Recognition of a bacterial lyase by a helical minibinder

A surface that mixes hydrophobic side chains with acidic groups and exposed loop backbone poses a chemical problem: a partner has to cover the nonpolar parts without depriving the polar ones of hydrogen bonds. The site considered here, built from strands and adjoining loops, belonged to a bacterial protein classed among lactoylglutathione lyase and related lyases.

Target sequence: MKIALTSVPVNNPSEAHTFYTETLGFVSKMYMPEAQLAIVVSPEEPDGTGLLLEPNGNPLSKTYQEGVFKAGLPIIVFGVTDVRQEYERLRAAGVRFTQEPTTAEWGTTAVFDDTCGNLIQIHQA

Starting minibinder, 65 residues: NNYSPAEKEKLIKEYKAKMAKAKKAYKKLAKKLKKEGDWGEVRRATRRFHAIVGHYEQKIAKLRQ

Folding the sequences together gives this model.
Amino acid sequence: MKIALTSVPVNNPSEAHTFYTETLGFVSKMYMPEAQLAIVVSPEEPDGTGLLLEPNGNPLSKTYQEGVFKAGLPIIVFGVTDVRQEYERLRAAGVRFTQEPTTAEWGTTAVFDDTCGNLIQIHQA
Amino acid sequence: NNYSPAEKEKLIKEYKAKMAKAKKAYKKLAKKLKKEGDWGEVRRATRRFHAIVGHYEQKIAKLRQ
């Protein structure tokens, strides 16, 4: 069994597609801005899990997104090779971090605002 | 695969035509559902469209191996 598609809610799919491709370095897999459809994939796994940047027009989706963000909880975790390297790169690109790189027994993590309504955790084992 | 080059080309064209038809239908349905405020059904339609495209893309990829 494989994860074929997962999603995060976003305030604007076209703006999210730009941030996830140009700033985060994801690859566009499917993009139809006129239909608010945006799916990205990791360049490390071009045939891997699609990440749908899904419009939050549904009140249930918007309530969930806002609640998780207000609680300071990451909505998704991305694996990276080097959290401190990604932190420096993304900070230089103007990305706001709510948690700087922190090392514990189970690895190094950091948390940033994706500007799309979400907090994102990056993790290095 | 058991297909000649000409047979492969014909099948790929058919699969692309099916994906184009699915894309057109998705655009129309998603627009209607959004106008009605039925974002739950937009979510279902988006996943069905992704599944249709993935199915035909996989069939094309197998023909090109």

All structures and effects on binding came from computation, and none was measured. Each round changed the binder and was judged against the best design up to that point, called the reference.

Round 1. Tyrosine 26 was changed to arginine, tryptophan 39 to threonine and arginine 43 to lysine. Tyr26, in the first helix, had rested on target Met32 and Leu37. In the second helix, Trp39 had covered target Pro55, Gly57 and Asn58, and Arg43 had formed a salt bridge with target Glu54. Recognition was predicted to deteriorate. The variant could not be placed reliably, and the three effects could not be separated.

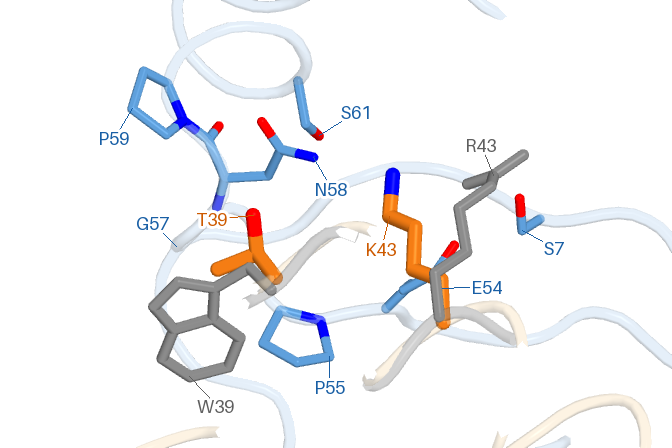
Tryptophan 39 to threonine and arginine 43 to lysine, overlaid on the reference pose near target Glu54, Pro55 and Asn58, with old side chains gray, new ones orange and target residues blue. Only one of the repeated predictions is pictured each time, with dashes for its possible hydrogen bonds; the text counts only contacts that most of the models share.

Round 2. Tryptophan 39, which lay over target Pro55, Gly57 and Asn58, was changed to serine. The resulting binder was expected to bind worse than the reference. No dependable binding geometry emerged, suggesting that the broad indole ring supplied an anchor that a small polar group could not.

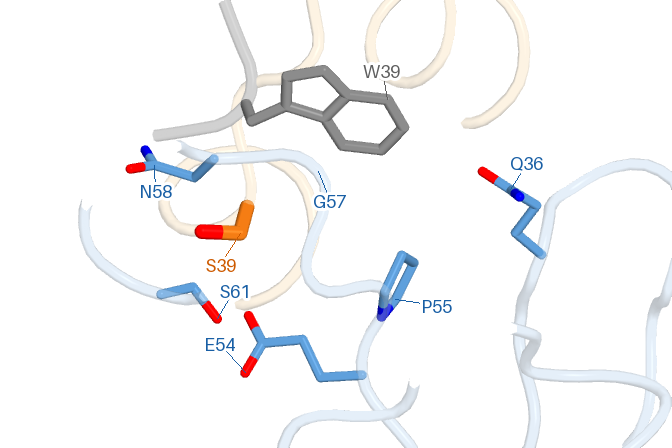
Tryptophan 39 to serine, beside target Pro55, Gly57 and Asn58.

Round 3. Lysine 27 was changed to serine, tryptophan 39 to histidine and arginine 43 to phenylalanine. Lys27 had touched target Met32 and paired with target Glu34, while the other two had met the target's Glu54 to Asn58 segment. The combination weakened predicted binding. Its placement was uncertain, again consistent with a need for the indole, and the starting design remained the reference.

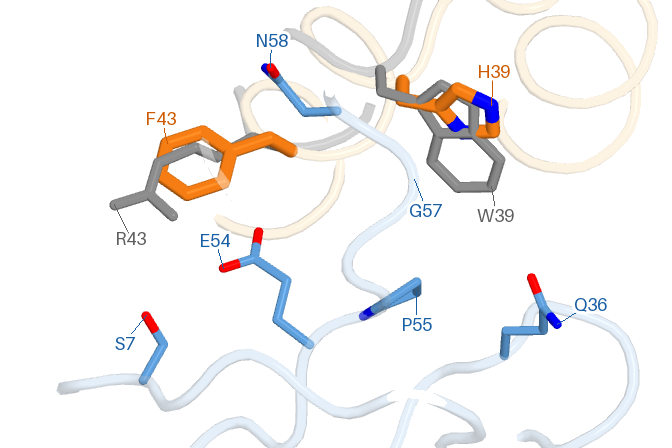
Tryptophan 39 to histidine and arginine 43 to phenylalanine, near target Glu54, Pro55 and Asn58.

Round 4. Lysine 34, in the first helix, was changed to leucine. The lysine had hydrogen-bonded to target Gln36 and the backbone of target Ala35. The model estimated that this greatly boosted binding, and the variant became the reference. Leu34 nestled against the same residues. Binder Tyr26 and Ala30 also reached target Ala35, and binder Lys31 met target Glu34, although binder Phe49 left target Met32. Leucine probably let the helix settle against this loop without the cost of desolvating a charge.

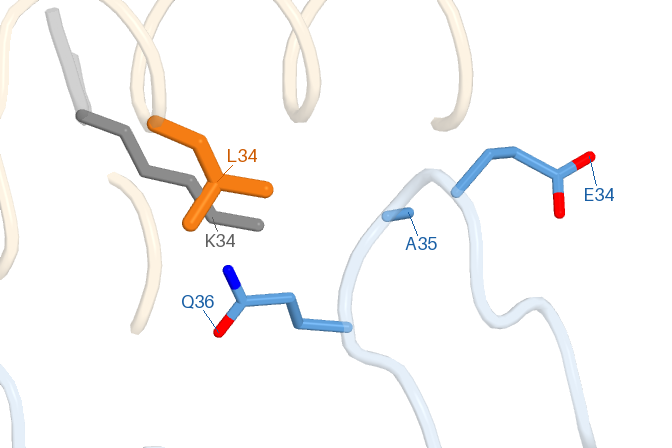
Lysine 34 to leucine, beside target Glu34, Ala35 and Gln36.

Round 5. Arginine 47, a second-helix residue salt-bridged to target Glu54, was changed to leucine. The variant roughly matched the reference in computed binding and was not retained. Leu47 only grazed target Leu5. The bridge seemed dispensable, perhaps because binder Arg43 paired with the same glutamate.

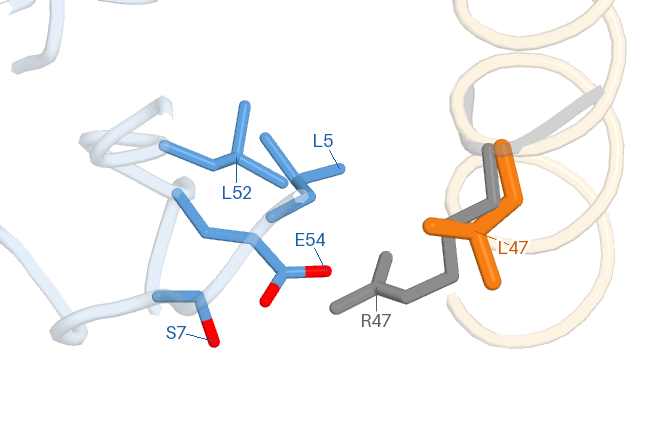
Arginine 47 to leucine, near target Leu5 and Glu54.

Round 6. Alanine 30, which touched target Ala35, was changed to threonine. Recognition was predicted to continue essentially unaltered, and alanine stayed. Thr30 kept that contact, while binder Lys31 lost touch with target Glu34. There was apparently room for a small branched side chain, but no reward.

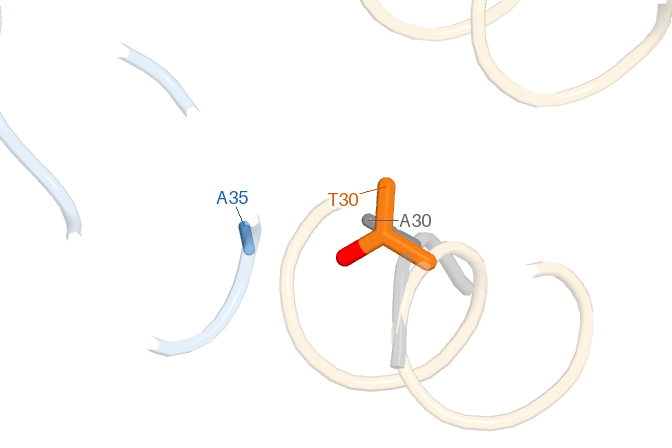
Alanine 30 to threonine, beside target Ala35.

Round 7. Valine 42, in the second helix and without a consistent target partner, was changed to tyrosine. Carrying this change, the binder was predicted to bind better than the reference, which it replaced. Tyr42 leaned on target Pro55 and hydrogen-bonded to the backbone of target Ala35 and Gln36. The ring probably spanned a gap too wide for valine, delivering its hydroxyl to the loop.

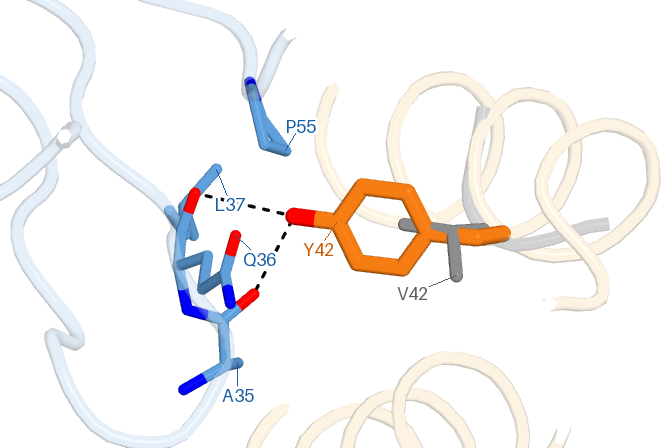
Valine 42 to tyrosine, among target Ala35, Gln36 and Pro55.

Round 8. Lysine 31 was changed to isoleucine, glycine 40 to aspartate and phenylalanine 49 to leucine. In this reference, Lys31 touched target Glu34, Gly40 had no lasting contact, and Phe49 lay against target Met32 and Leu37. Together the changes strengthened modelled binding, and all were carried forward. Ile31 stayed on target Glu34, Asp40 brushed target Asn58, and Leu49 met target Met30. Binder His50 traded target Met30 and Ile39 for target Ala4. The helix may have fitted the strands better, but no single change could be credited.

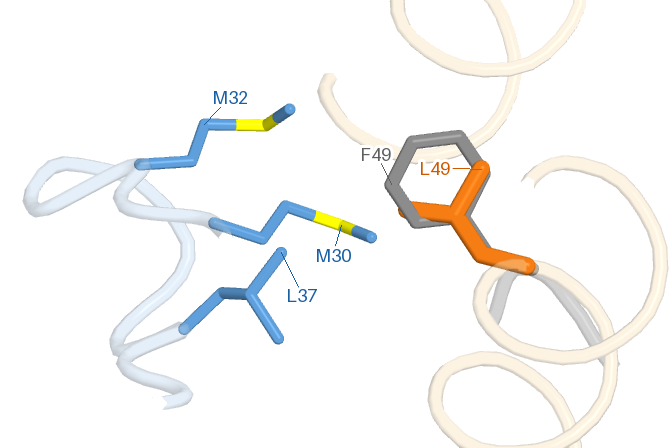
Phenylalanine 49 to leucine, near target Met30, Met32 and Leu37.

Round 9. Lysine 23 was changed to arginine, tyrosine 26 to leucine and alanine 30 to glycine. Lys23 had touched target Met32, Ala30 target Ala35, and Tyr26 both of these plus target Leu37. By the model's estimate, binding diminished, and the changes were dropped. Arg23 still met target Met32, now Leu26's sole partner, and Gly30 scarcely reached target Ala35. Binder Thr46 shifted from target Leu52 to Leu37, and binder His50 regained target Ile39. Thinner packing along the first helix was a plausible cause.

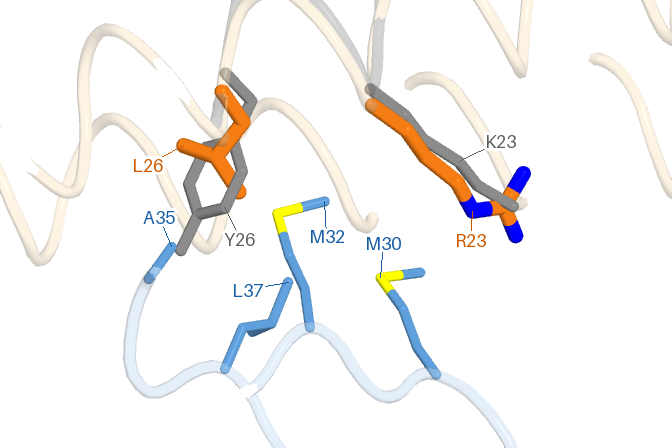
Tyrosine 26 to leucine and lysine 23 to arginine, near target Met32, Ala35 and Leu37.

Round 10. Lysine 27 was changed to tryptophan, tryptophan 39 to asparagine and arginine 47 to valine. The two basic residues had paired with target Glu34 and Glu54 respectively, and Trp39 had covered target Pro55, Gly57 and Asn58. This variant fell far short of the reference in predicted binding. It had no credible docked position, like every earlier variant lacking Trp39, although removing the charges may have contributed.

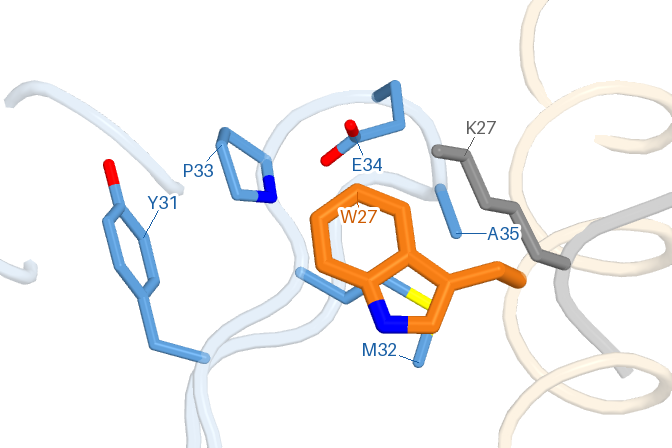
Lysine 27 to tryptophan, overlaid on the reference pose near target Met32 and Glu34.

Round 11. Valine 53, which rested on target Met30 from the second helix, was changed to methionine. Recognition was expected to stay about the same, and valine was kept. Met53 touched the same residue, so its extra length apparently found nothing further to cover.

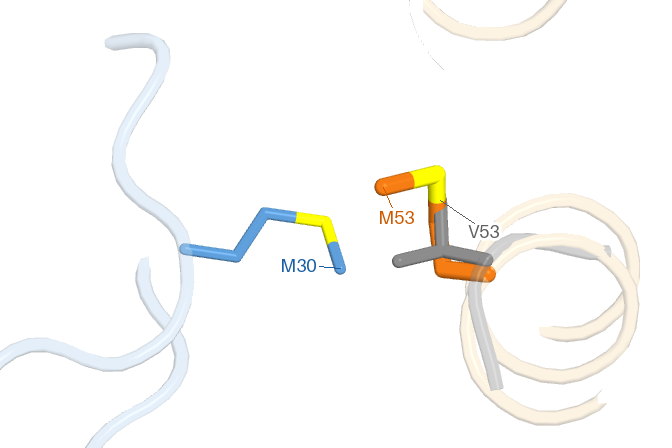
Valine 53 to methionine, beside target Met30.

Round 12. Leucine 34, seated against target Ala35 and Gln36, was changed to isoleucine. In the model this binder bound much like the reference, which kept leucine. Ile34 had the same partners, suggesting that nonpolar bulk mattered more than the position of the branch.

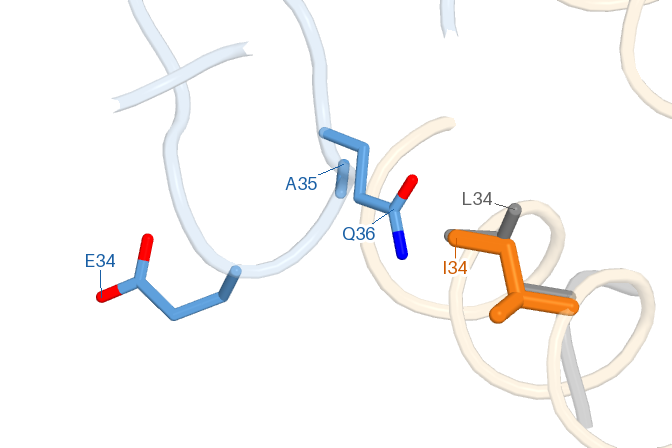
Leucine 34 to isoleucine, beside target Ala35 and Gln36.

Round 13. Arginine 43, which lay along target Glu54 and paired with its charge, was changed to glycine. This left predicted binding essentially unchanged and was not adopted. Gly43 made only marginal contact with the glutamate. Binder Arg47 may have sufficed as a counterion, or the pairing may have been worth little in competition with water.

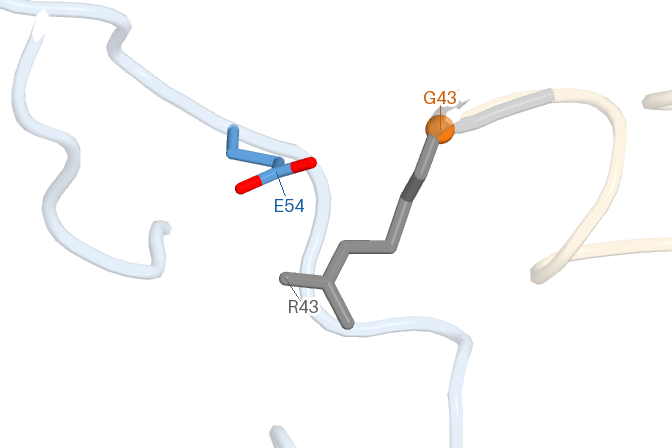
Arginine 43 to glycine, beside target Glu54.

Round 14. Threonine 46, which faced the strands at target Leu52, was changed to phenylalanine. The calculation indicated diminished binding, so threonine stayed. Phe46 reached target Leu5, Leu37, Ile39 and Leu52, but binder Tyr26 lost target Ala35, binder Leu49 lost target Met30, and binder Arg47 lost its salt bridge. The ring probably acted as a wedge, gaining local contact at its neighbours' expense.

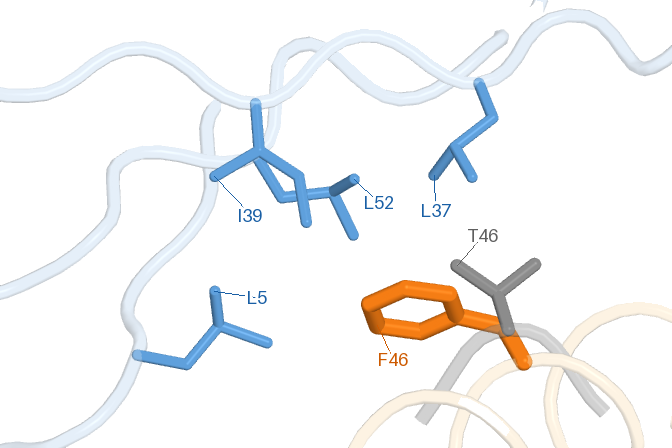
Threonine 46 to phenylalanine, among target Leu5, Leu37, Ile39 and Leu52.

Round 15. Tyrosine 42 was changed to phenylalanine, arginine 47 to tyrosine and leucine 49 to isoleucine. Tyr42 had linked target Pro55 with the backbone of Ala35 and Gln36, Arg47 had paired with target Glu54, and Leu49 had touched target Met30. The variant underperformed the reference in computed binding. Phe42 touched target Gln36 and Pro55 without hydrogen bonding, Tyr47 met target Leu5, Ile49 kept target Met30, and binder His50 picked up target Ile39. The missing hydroxyl at position 42 was a likely cause, though it was never tested alone.

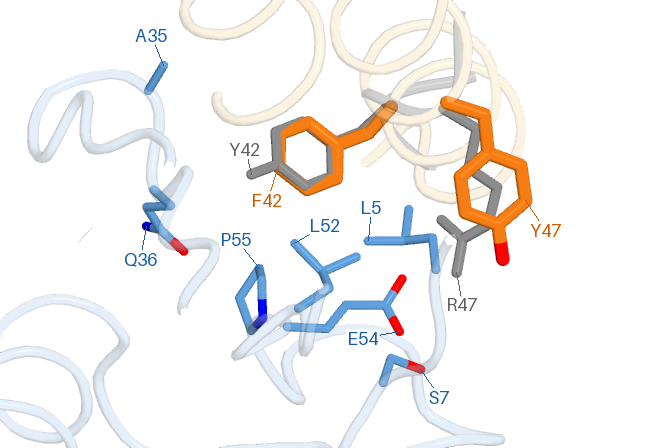
Tyrosine 42 to phenylalanine and arginine 47 to tyrosine, near target Leu5, Gln36, Glu54 and Pro55.

Round 16. Histidine 50, which lay on target Ala4 and Leu5, was changed to tyrosine. Recognition was predicted to remain much as before, and histidine was retained. Tyr50 kept both partners, added target Met30 and Ile39, and hydrogen-bonded to the backbone of target Ala4. These contacts did not explain the absence of a gain.

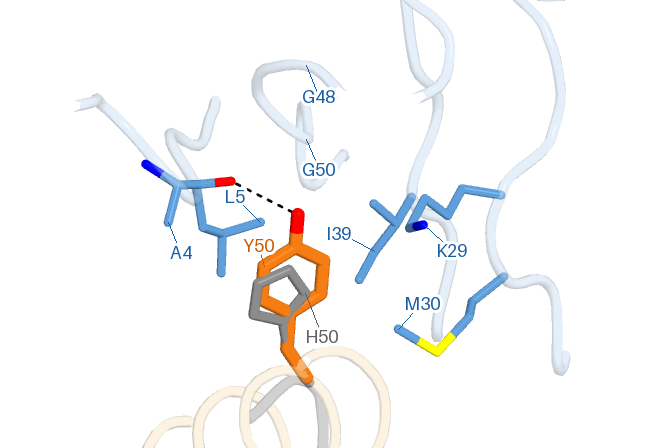
Histidine 50 to tyrosine, among target Ala4, Leu5, Met30 and Ile39.

Round 17. Arginine 43, the ionic partner of target Glu54, was changed to tyrosine. The binder was expected to bind about as well as the reference, which stood. Tyr43 touched target Glu54 and Asn58 and hydrogen-bonded to the backbone of target Pro55. Since glycine had served equally, the position appeared permissive.

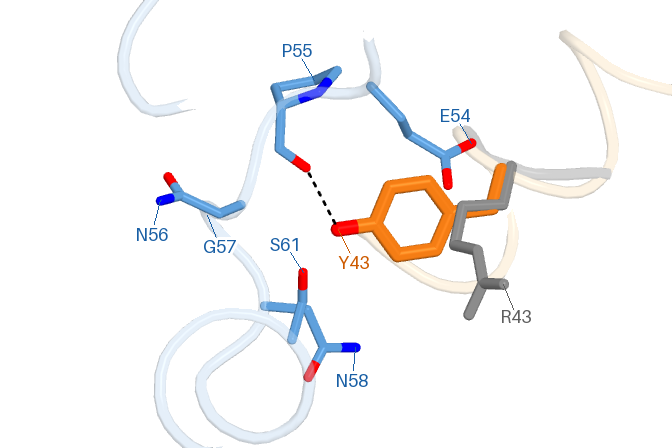
Arginine 43 to tyrosine, near target Glu54, Pro55 and Asn58.

The best design came from round 8 and was predicted to bind far better than the start. It carried lysine 31 to isoleucine, lysine 34 to leucine, glycine 40 to aspartate, valine 42 to tyrosine and phenylalanine 49 to leucine.

Final sequence: NNYSPAEKEKLIKEYKAKMAKAKKAYKKLAIKLLKEGDWDEYRRATRRLHAIVGHYEQKIAKLRQ

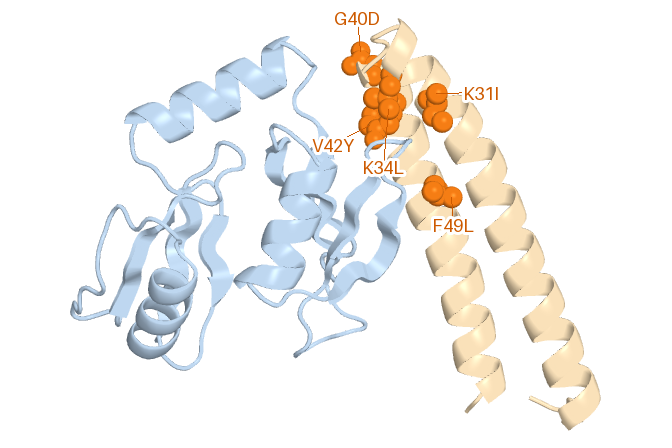
The final complex, with the target pale blue, the binder pale orange and side chains differing from the start as orange spheres.

The predictions favored a binder that held two target loops: tryptophan at position 39 over target Pro55, Gly57 and Asn58, leucine or isoleucine at 34 against target Ala35 and Gln36, and tyrosine at 42 joining the two. Less directly, grouped changes supported binder Tyr26 and Ala30, and the combination of Ile31, Asp40 and Leu49. Binder positions 43, 47, 50 and 53 tolerated the single changes tried, and either salt bridge to target Glu54 could be spared alone. The predictions disfavored losing Trp39, keeping lysine at 34, thinning the first helix's contact face, or putting phenylalanine in place of compact Thr46. Over the target's strands, added contact did not in itself improve predicted binding.